# Substitutions in a minibinder against a DUF7253 domain-containing protein

The target was a DUF7253 domain-containing protein.

Target sequence: MARFYGNIGFAESVETGPDVWEDVIVEQPYFGDVLRATRDQSYGENINPNVGVVGNSISIVADDRALNAFHTMRYIKWAGERWLISEFEVQYPRLILRLGGRYNGPTPAA

Starting binder sequence: EPYYKFDSYEELERALKRIAAKYPLSEEARRFYRMLLRNVRKGAYLPVLEIIFRNFVKLVKKQ

Here is the predicted structure of the unmutated complex.
């Protein structure tokens, strides 16, 4: 089980003018573990390449921000890339974040 | 800031469905609703679900 240490990007909407809203990304680091797909449904049985192959998940140690602002999470940084979060599972004190496609939106230094 | 406490997963699911029926849901809110409902049905740690439920209510009311 590989250790995880990386940033999660949270969106904050700010009004920069009358009825003009922009997303500002705030990054915060999290510790956890990288979870890999198990041998379950994709191993020698019924195969769905879009589910069984791309199904990496990251378990993070959740803090108050992760729990209270979860709905604003835009991405998690892992393996040199920013990834969308396609699903979450609460396993307190952990949040299990399933990685989706690549994130192509705003970043802090943009 | 409202505080929510539920005595059972059934009570939480009823409250979640009531909120989802009362307000029109954006695409973002609908996705959040489905993910939260799944965690309720799996029996995730209830005090954490109460926190996440509060955030769902905020998201829905802000639309």
């Amino acid at each position: 089980m590989a250790r995880f240490y990386g940033n999660i990007g949270f969106a904050e909407s700010v009004e920069t003018g009358p009825d003009v809203w922009e997303d500002v990304i705030v990054e915060q680091p999290y510790f956890g573990d990288v979870l890999r797909a198990t041998r379950d449904q994709s191993y020698g049985e019924n195969i769905n390449p879009n589910v069984g192959v791309v199904g990496n998940s990251i378990s993070i140690v959740a803090d108050d921000r992760a729990l209270n602002a979860f709905h604003t999470m835009r991405y998690i940084k892992w393996a040199g890339e920013r990834w969308l979060i396609s699903e979450f599972e609460v396993q307190y004190p952990r949040l299990i974040l399933r990685l989706g496609g690549r994130y192509n939106g705003p970043t802090p230094a943009a | 800031e409202p505080y929510y406490k539920f005595d059972s997963y059934e009570e939480l699911e009823r409250a979640l469905k009531r909120i989802a029926a009362k307000y029109p849901l954006s695409e973002e809110a609908r996705r959040f609703y489905r993910m939260l409902l799944r965690n309720v049905r799996k029996g995730a740690y209830l005090p954490v679900l109460e926190i996440i439920f509060r955030n769902f209510v905020k998201l829905v009311k802000k639309q």

All structures and outcomes described here were predicted computationally, and none was tested experimentally.

## 1. I19->V

The substitution I19->V had a neutral predicted effect, and the starting design remained the reference, the best design so far. Neither side chain at this position in binder helix 1 made steady contact with the target. Binder R31 gained a hydrogen bond to the backbone of target I85, without evident benefit.

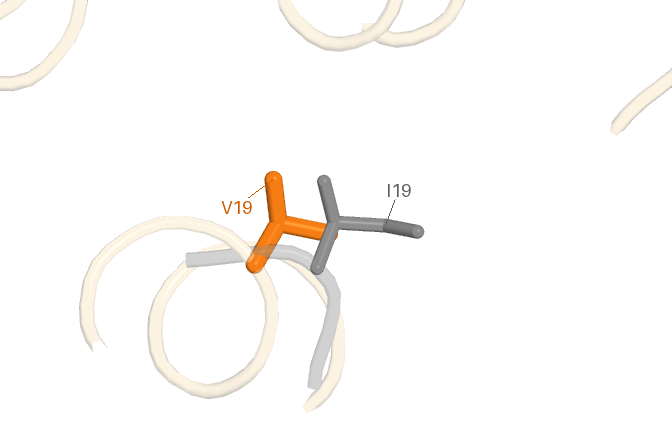
I19->V, with the old side chain in gray and the new one in orange; target residues, otherwise blue, are too distant to be drawn. Here and below, any dashes link polar atoms that lie close in one sampled model; the description keeps to bonds found in a majority of the models.

## 2. M35->N

M35->N had a large positive predicted effect and gave the new reference. In binder helix 2, methionine had rested against target E87 and F88. Asparagine kept those contacts and added a hydrogen bond to the F88 backbone, suggesting that a short amide suited the exposed edge of this target strand.

Changes at binder N55 may also have contributed. It left target N68 and gained hydrogen bonds to the backbone of target F70 and H71 and to the H71 side chain.

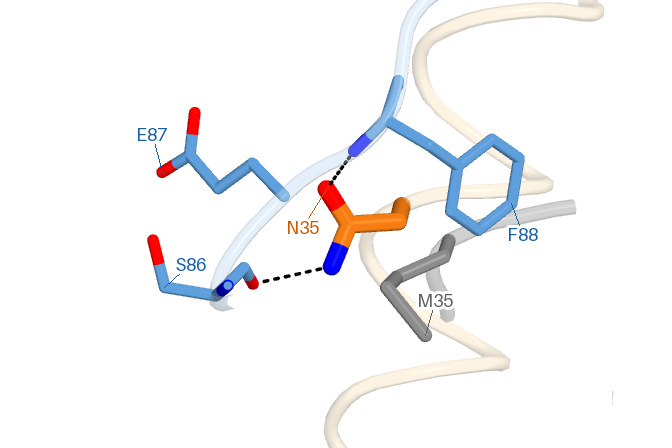
M35->N with target S86, E87 and F88.

## 3. R31->L

The predicted effect of R31->L was neutral, so the reference was unchanged. The arginine, in helix 2, had only grazed target S86, and leucine made no lasting contact. So marginal an interaction apparently contributed little.

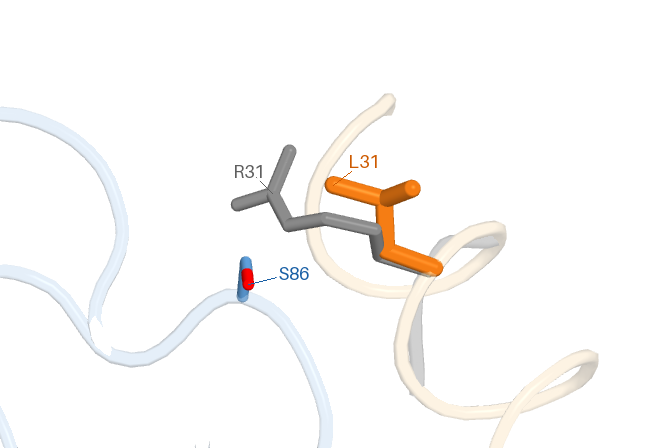
R31->L beside target S86.

## 4. R54->L

R54->L was neutral in the prediction and was not carried forward. Leucine gave up the faint contact that this helix 3 arginine had made with target N68. Binder V48 came into contact with target L67, but there was no net advantage.

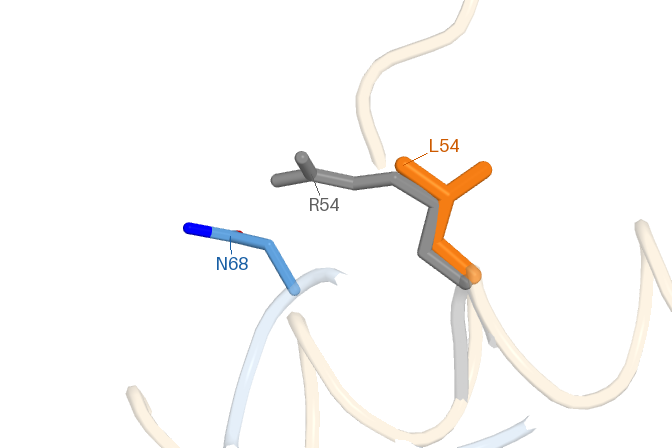
R54->L near target N68.

## 5. N35->W

For N35->W, the predicted effect was strongly negative, and asparagine was retained. N35 had fitted against target E87 and F88 and bonded to the F88 backbone. The variant could not be placed reliably on the target, so its contacts were unknown. The indole was plausibly too bulky for a site so close to the strand.

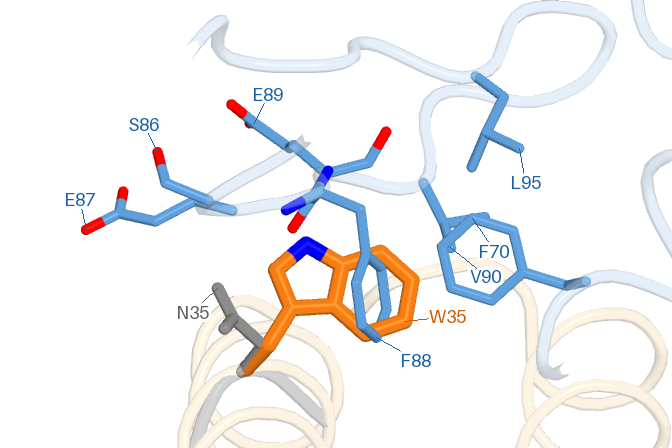
N35->W laid onto the earlier design's pose, with target F70, S86, E87, F88, E89, V90 and L95.

## 6. N35->H

N35->H had a large negative predicted effect and was discarded. No dependable binding arrangement emerged for comparison with the asparagine's contacts at target E87 and F88. Histidine can form hydrogen bonds, but its ring may have been unable to present them to the backbone as the smaller amide did.

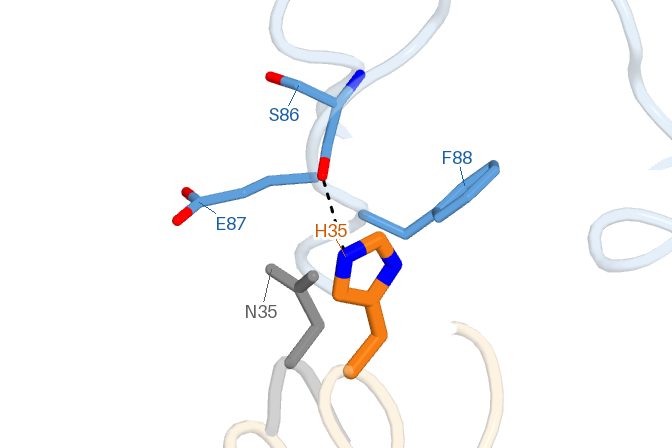
N35->H with target S86, E87 and F88.

## 7. F32->N

The prediction for F32->N was strongly negative, leaving the reference in place. From helix 2, phenylalanine had nestled among the rings of target F70, H71 and F88, whereas the variant's position on the target was uncertain. A small polar amide probably could not replace the broad nonpolar surface covering this aromatic patch.

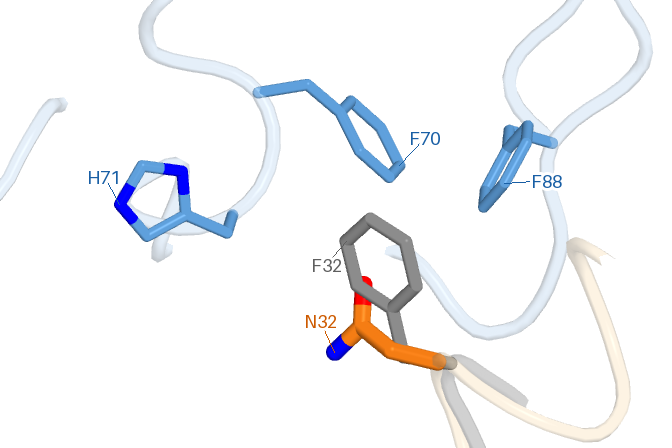
F32->N with target F70, H71 and F88.

## 8. A44->Q

A44->Q had a positive predicted effect and joined N35 in the reference. Alanine, in the loop between binder helices 2 and 3, had touched only target V90. Glutamine preserved that contact and reached far enough to hydrogen-bond with target E89, whose carboxylate is a good partner for an amide. Binder L49 also settled against V90, so the gain may have had both polar and nonpolar sources.

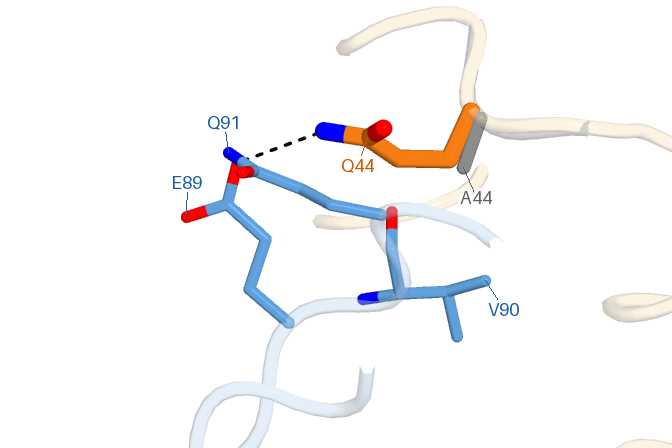
A44->Q alongside target E89, V90 and Q91.

## 9. F32->M

With F32->M, the predicted effect was large and negative, and phenylalanine stayed. The ring had contacted target F70, H71 and F88, but methionine reached only H71. Binder I52 and N55 also lost contact with F70, and N55 bonded to the backbone of target N68. Hydrophobicity alone thus seemed insufficient, and the flat ring may have helped to seat neighboring binder residues as well.

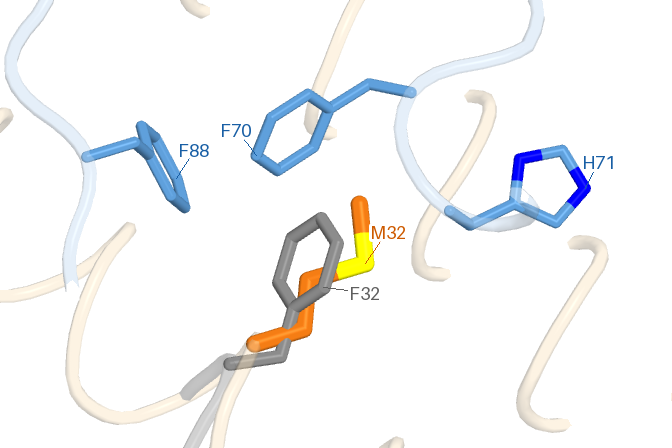
F32->M beside target F70, H71 and F88.

## 10. N55->Q

N55->Q produced a negative predicted effect and was not kept. The helix 3 asparagine had hydrogen-bonded to the backbone of target L67, F70 and H71. Glutamine retained a bond to the H71 side chain but moved its backbone bonding to target N68, and both it and binder I52 lost contact with F70. The extra methylene probably carried the amide past its best position.

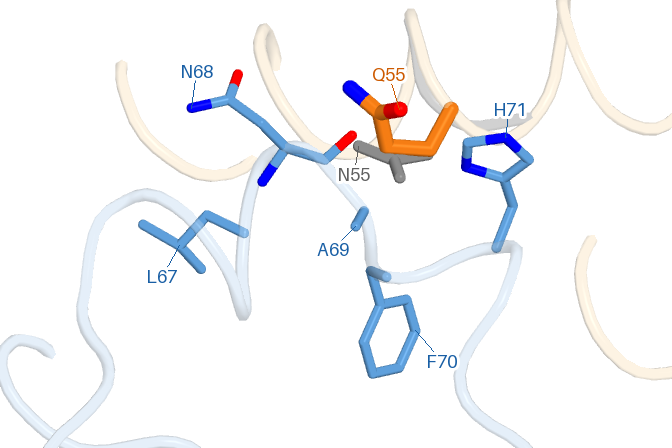
N55->Q with target L67, N68, A69, F70 and H71.

## 11. I52->F

The predicted effect of I52->F was positive, and the reference now carried N35, Q44 and F52. Isoleucine in helix 3 had contacted target F70 and F88, and phenylalanine extended this to target L67 and L95. The larger ring appeared to fill the hydrophobic pocket between the target's helix and strands more completely.

Binder R54 also gained a hydrogen bond to target N68. The design improved even though binder N55 lost its interactions with target F70 and the H71 backbone.

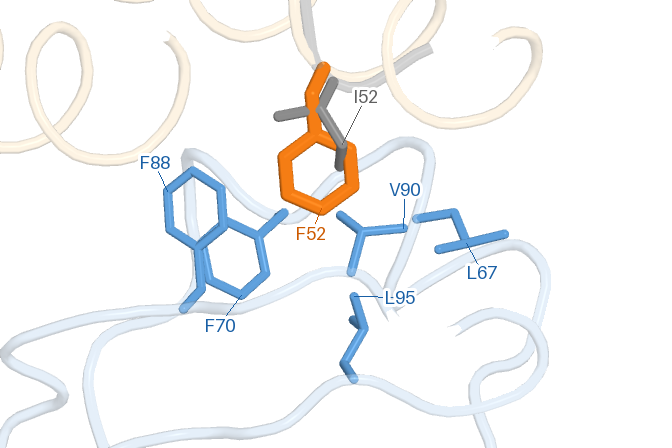
I52->F among target L67, F70, F88, V90 and L95.

## 12. Q44->V

Q44->V was strongly negative in the prediction, so glutamine was retained. Valine still lay against target V90, but the hydrogen bond to target E89 disappeared, as did the contact of binder L49 with V90. These losses undid the gains of trial 8, although they did not fully explain the size of the penalty. A beta-branched residue may also have fitted the loop poorly.

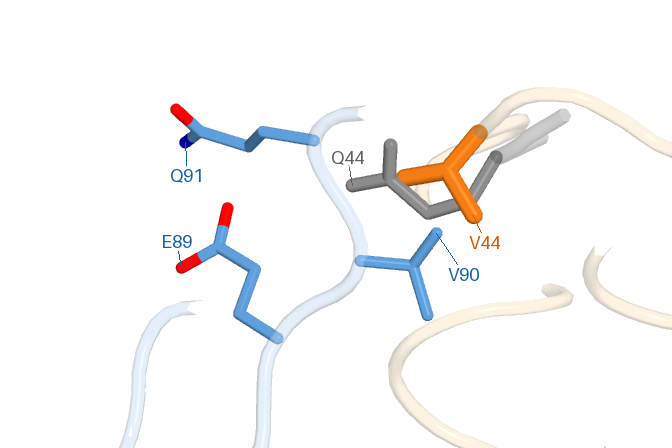
Q44->V with target E89, V90 and Q91.

## 13. A29->V

A29->V had no appreciable predicted effect, and the reference stood. Neither residue at this helix 2 position engaged the target steadily. Elsewhere, binder E28 lost its salt bridge to target R74, binder F32 its contact with target H71, and binder N35 its bond to the target F88 backbone, while binder L59 met H71. The contacts did not explain why these losses were tolerated.

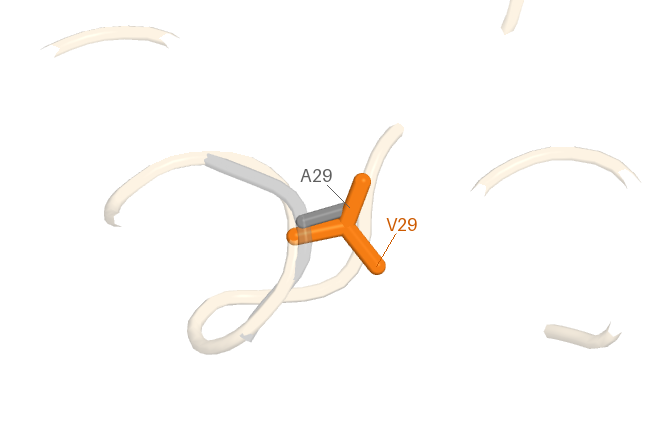
A29->V, with no target residue near enough to be drawn.

## 14. F52->Y

A large negative predicted effect followed F52->Y, which was rejected. Tyrosine kept the contacts with target L67, F70 and F88, exchanged target L95 for V90, and hydrogen-bonded to the backbone of target A66. Binder I51 lost contact with L67. The hydroxyl probably shifted the ring and was costly to bury in a nonpolar pocket, outweighing the new bond.

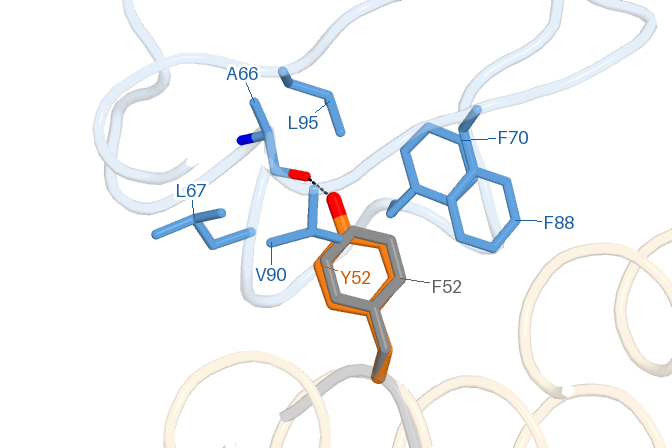
F52->Y among target A66, L67, F70, F88, V90 and L95.

## 15. N39->L

N39->L had a strongly negative predicted effect and was dropped. From helix 2, asparagine had lain against target F88 and E89 and hydrogen-bonded to the backbone of F88 and V90. The variant yielded no trustworthy model of the complex. Leucine is similar in size but has no polar side-chain atoms, so loss of the backbone bonds was the likely cause.

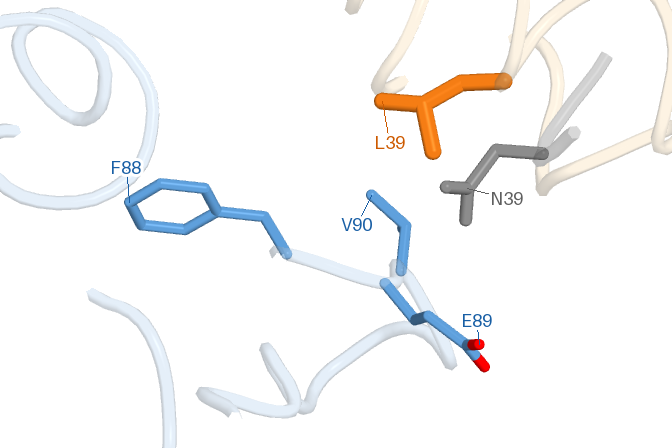
N39->L with target F88, E89 and V90.

## 16. R54->Q

For R54->Q, the predicted effect was neutral, and arginine remained in the reference. Its hydrogen bond to target N68 was lost, and glutamine found no steady partner. Together with trial 4, this suggested that the interface depended little on position 54.

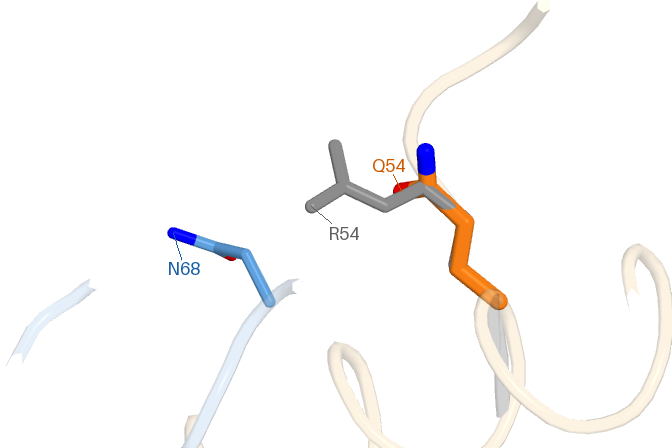
R54->Q beside target N68.

## 17. Y45->F

Y45->F left the prediction essentially unchanged and was not adopted. Both rings leaned from the binder loop onto target Y92, so the hydroxyl appeared dispensable. Binder N35 lost a bond to the backbone of target S86 but kept the one to F88.

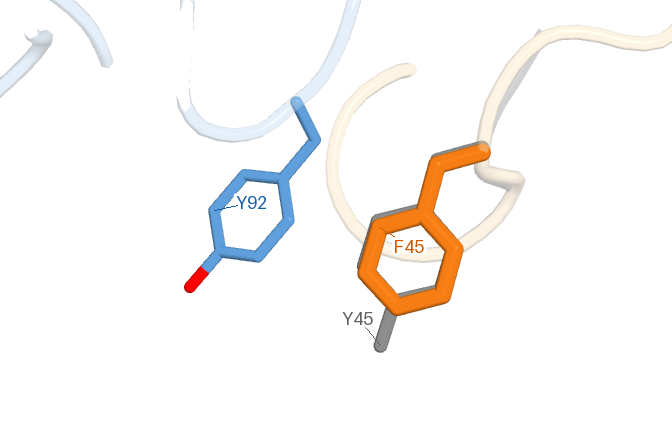
Y45->F next to target Y92.

## 18. N35->M

The reversion N35->M had a negative predicted effect, and the reference was kept. Methionine maintained contact with target E87 and F88 but could not form the asparagine's hydrogen bonds to the S86 and F88 backbone. This supported the inference from trial 2 that bonding to the strand edge gave asparagine its advantage.

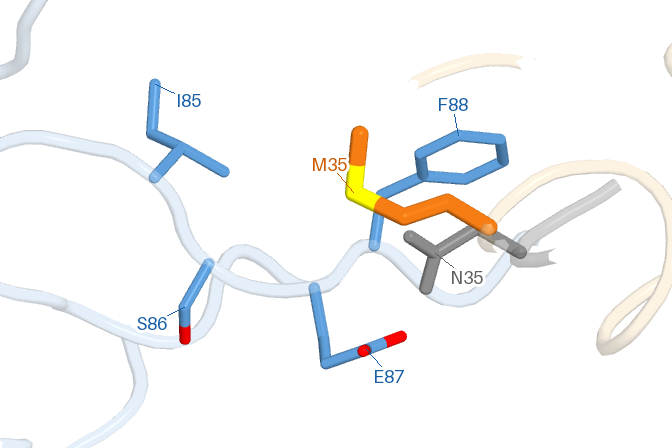
N35->M with target I85, S86, E87 and F88.

## Final design and preferences of the target

The best design combined M35->N/A44->Q/I52->F. The predicted effect relative to the start was large and positive, and the interface was modelled with confidence.

Final binder sequence: EPYYKFDSYEELERALKRIAAKYPLSEEARRFYRNLLRNVRKGQYLPVLEIFFRNFVKLVKKQ

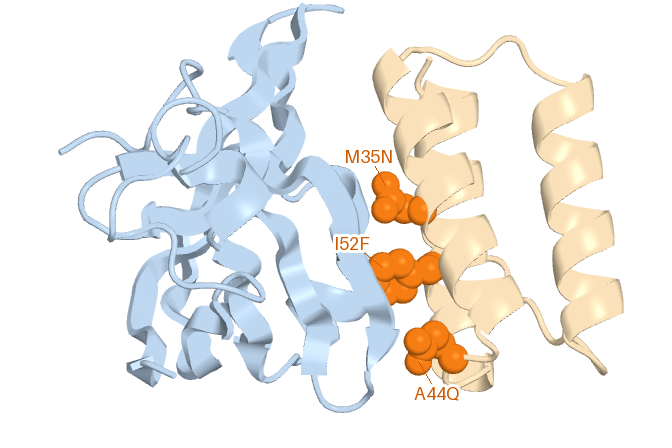
The final complex, with the target in pale blue, the binder in pale orange and the side chains changed by M35->N/A44->Q/I52->F as orange spheres.

The predictions favored phenylalanine at binder positions 32 and 52, covering the largely nonpolar surface formed by target L67, F70, H71, F88 and L95. Around these rings they favored amides of the appropriate length: asparagine at 35 and 39 for the target backbone between S86 and V90, asparagine at 55 for target L67 and H71, and glutamine at 44 for target E89.

Binder V48, L49 and I51 added nonpolar contacts, and binder E28, R38 and K42 formed salt bridges with target R74, E87 and E89, respectively, although none of these positions was varied. Binder positions 19, 29, 31, 45 and 54 tolerated the substitutions tried.

The predictions argued against rings or methionine at 35, methionine or asparagine at 32, a longer amide at 55, a hydroxyl on the ring at 52, and nonpolar replacements at 39 or 44. Overall, they favored a binder with closely fitted phenyl rings on the target's hydrophobic surface and short amides along its exposed backbone.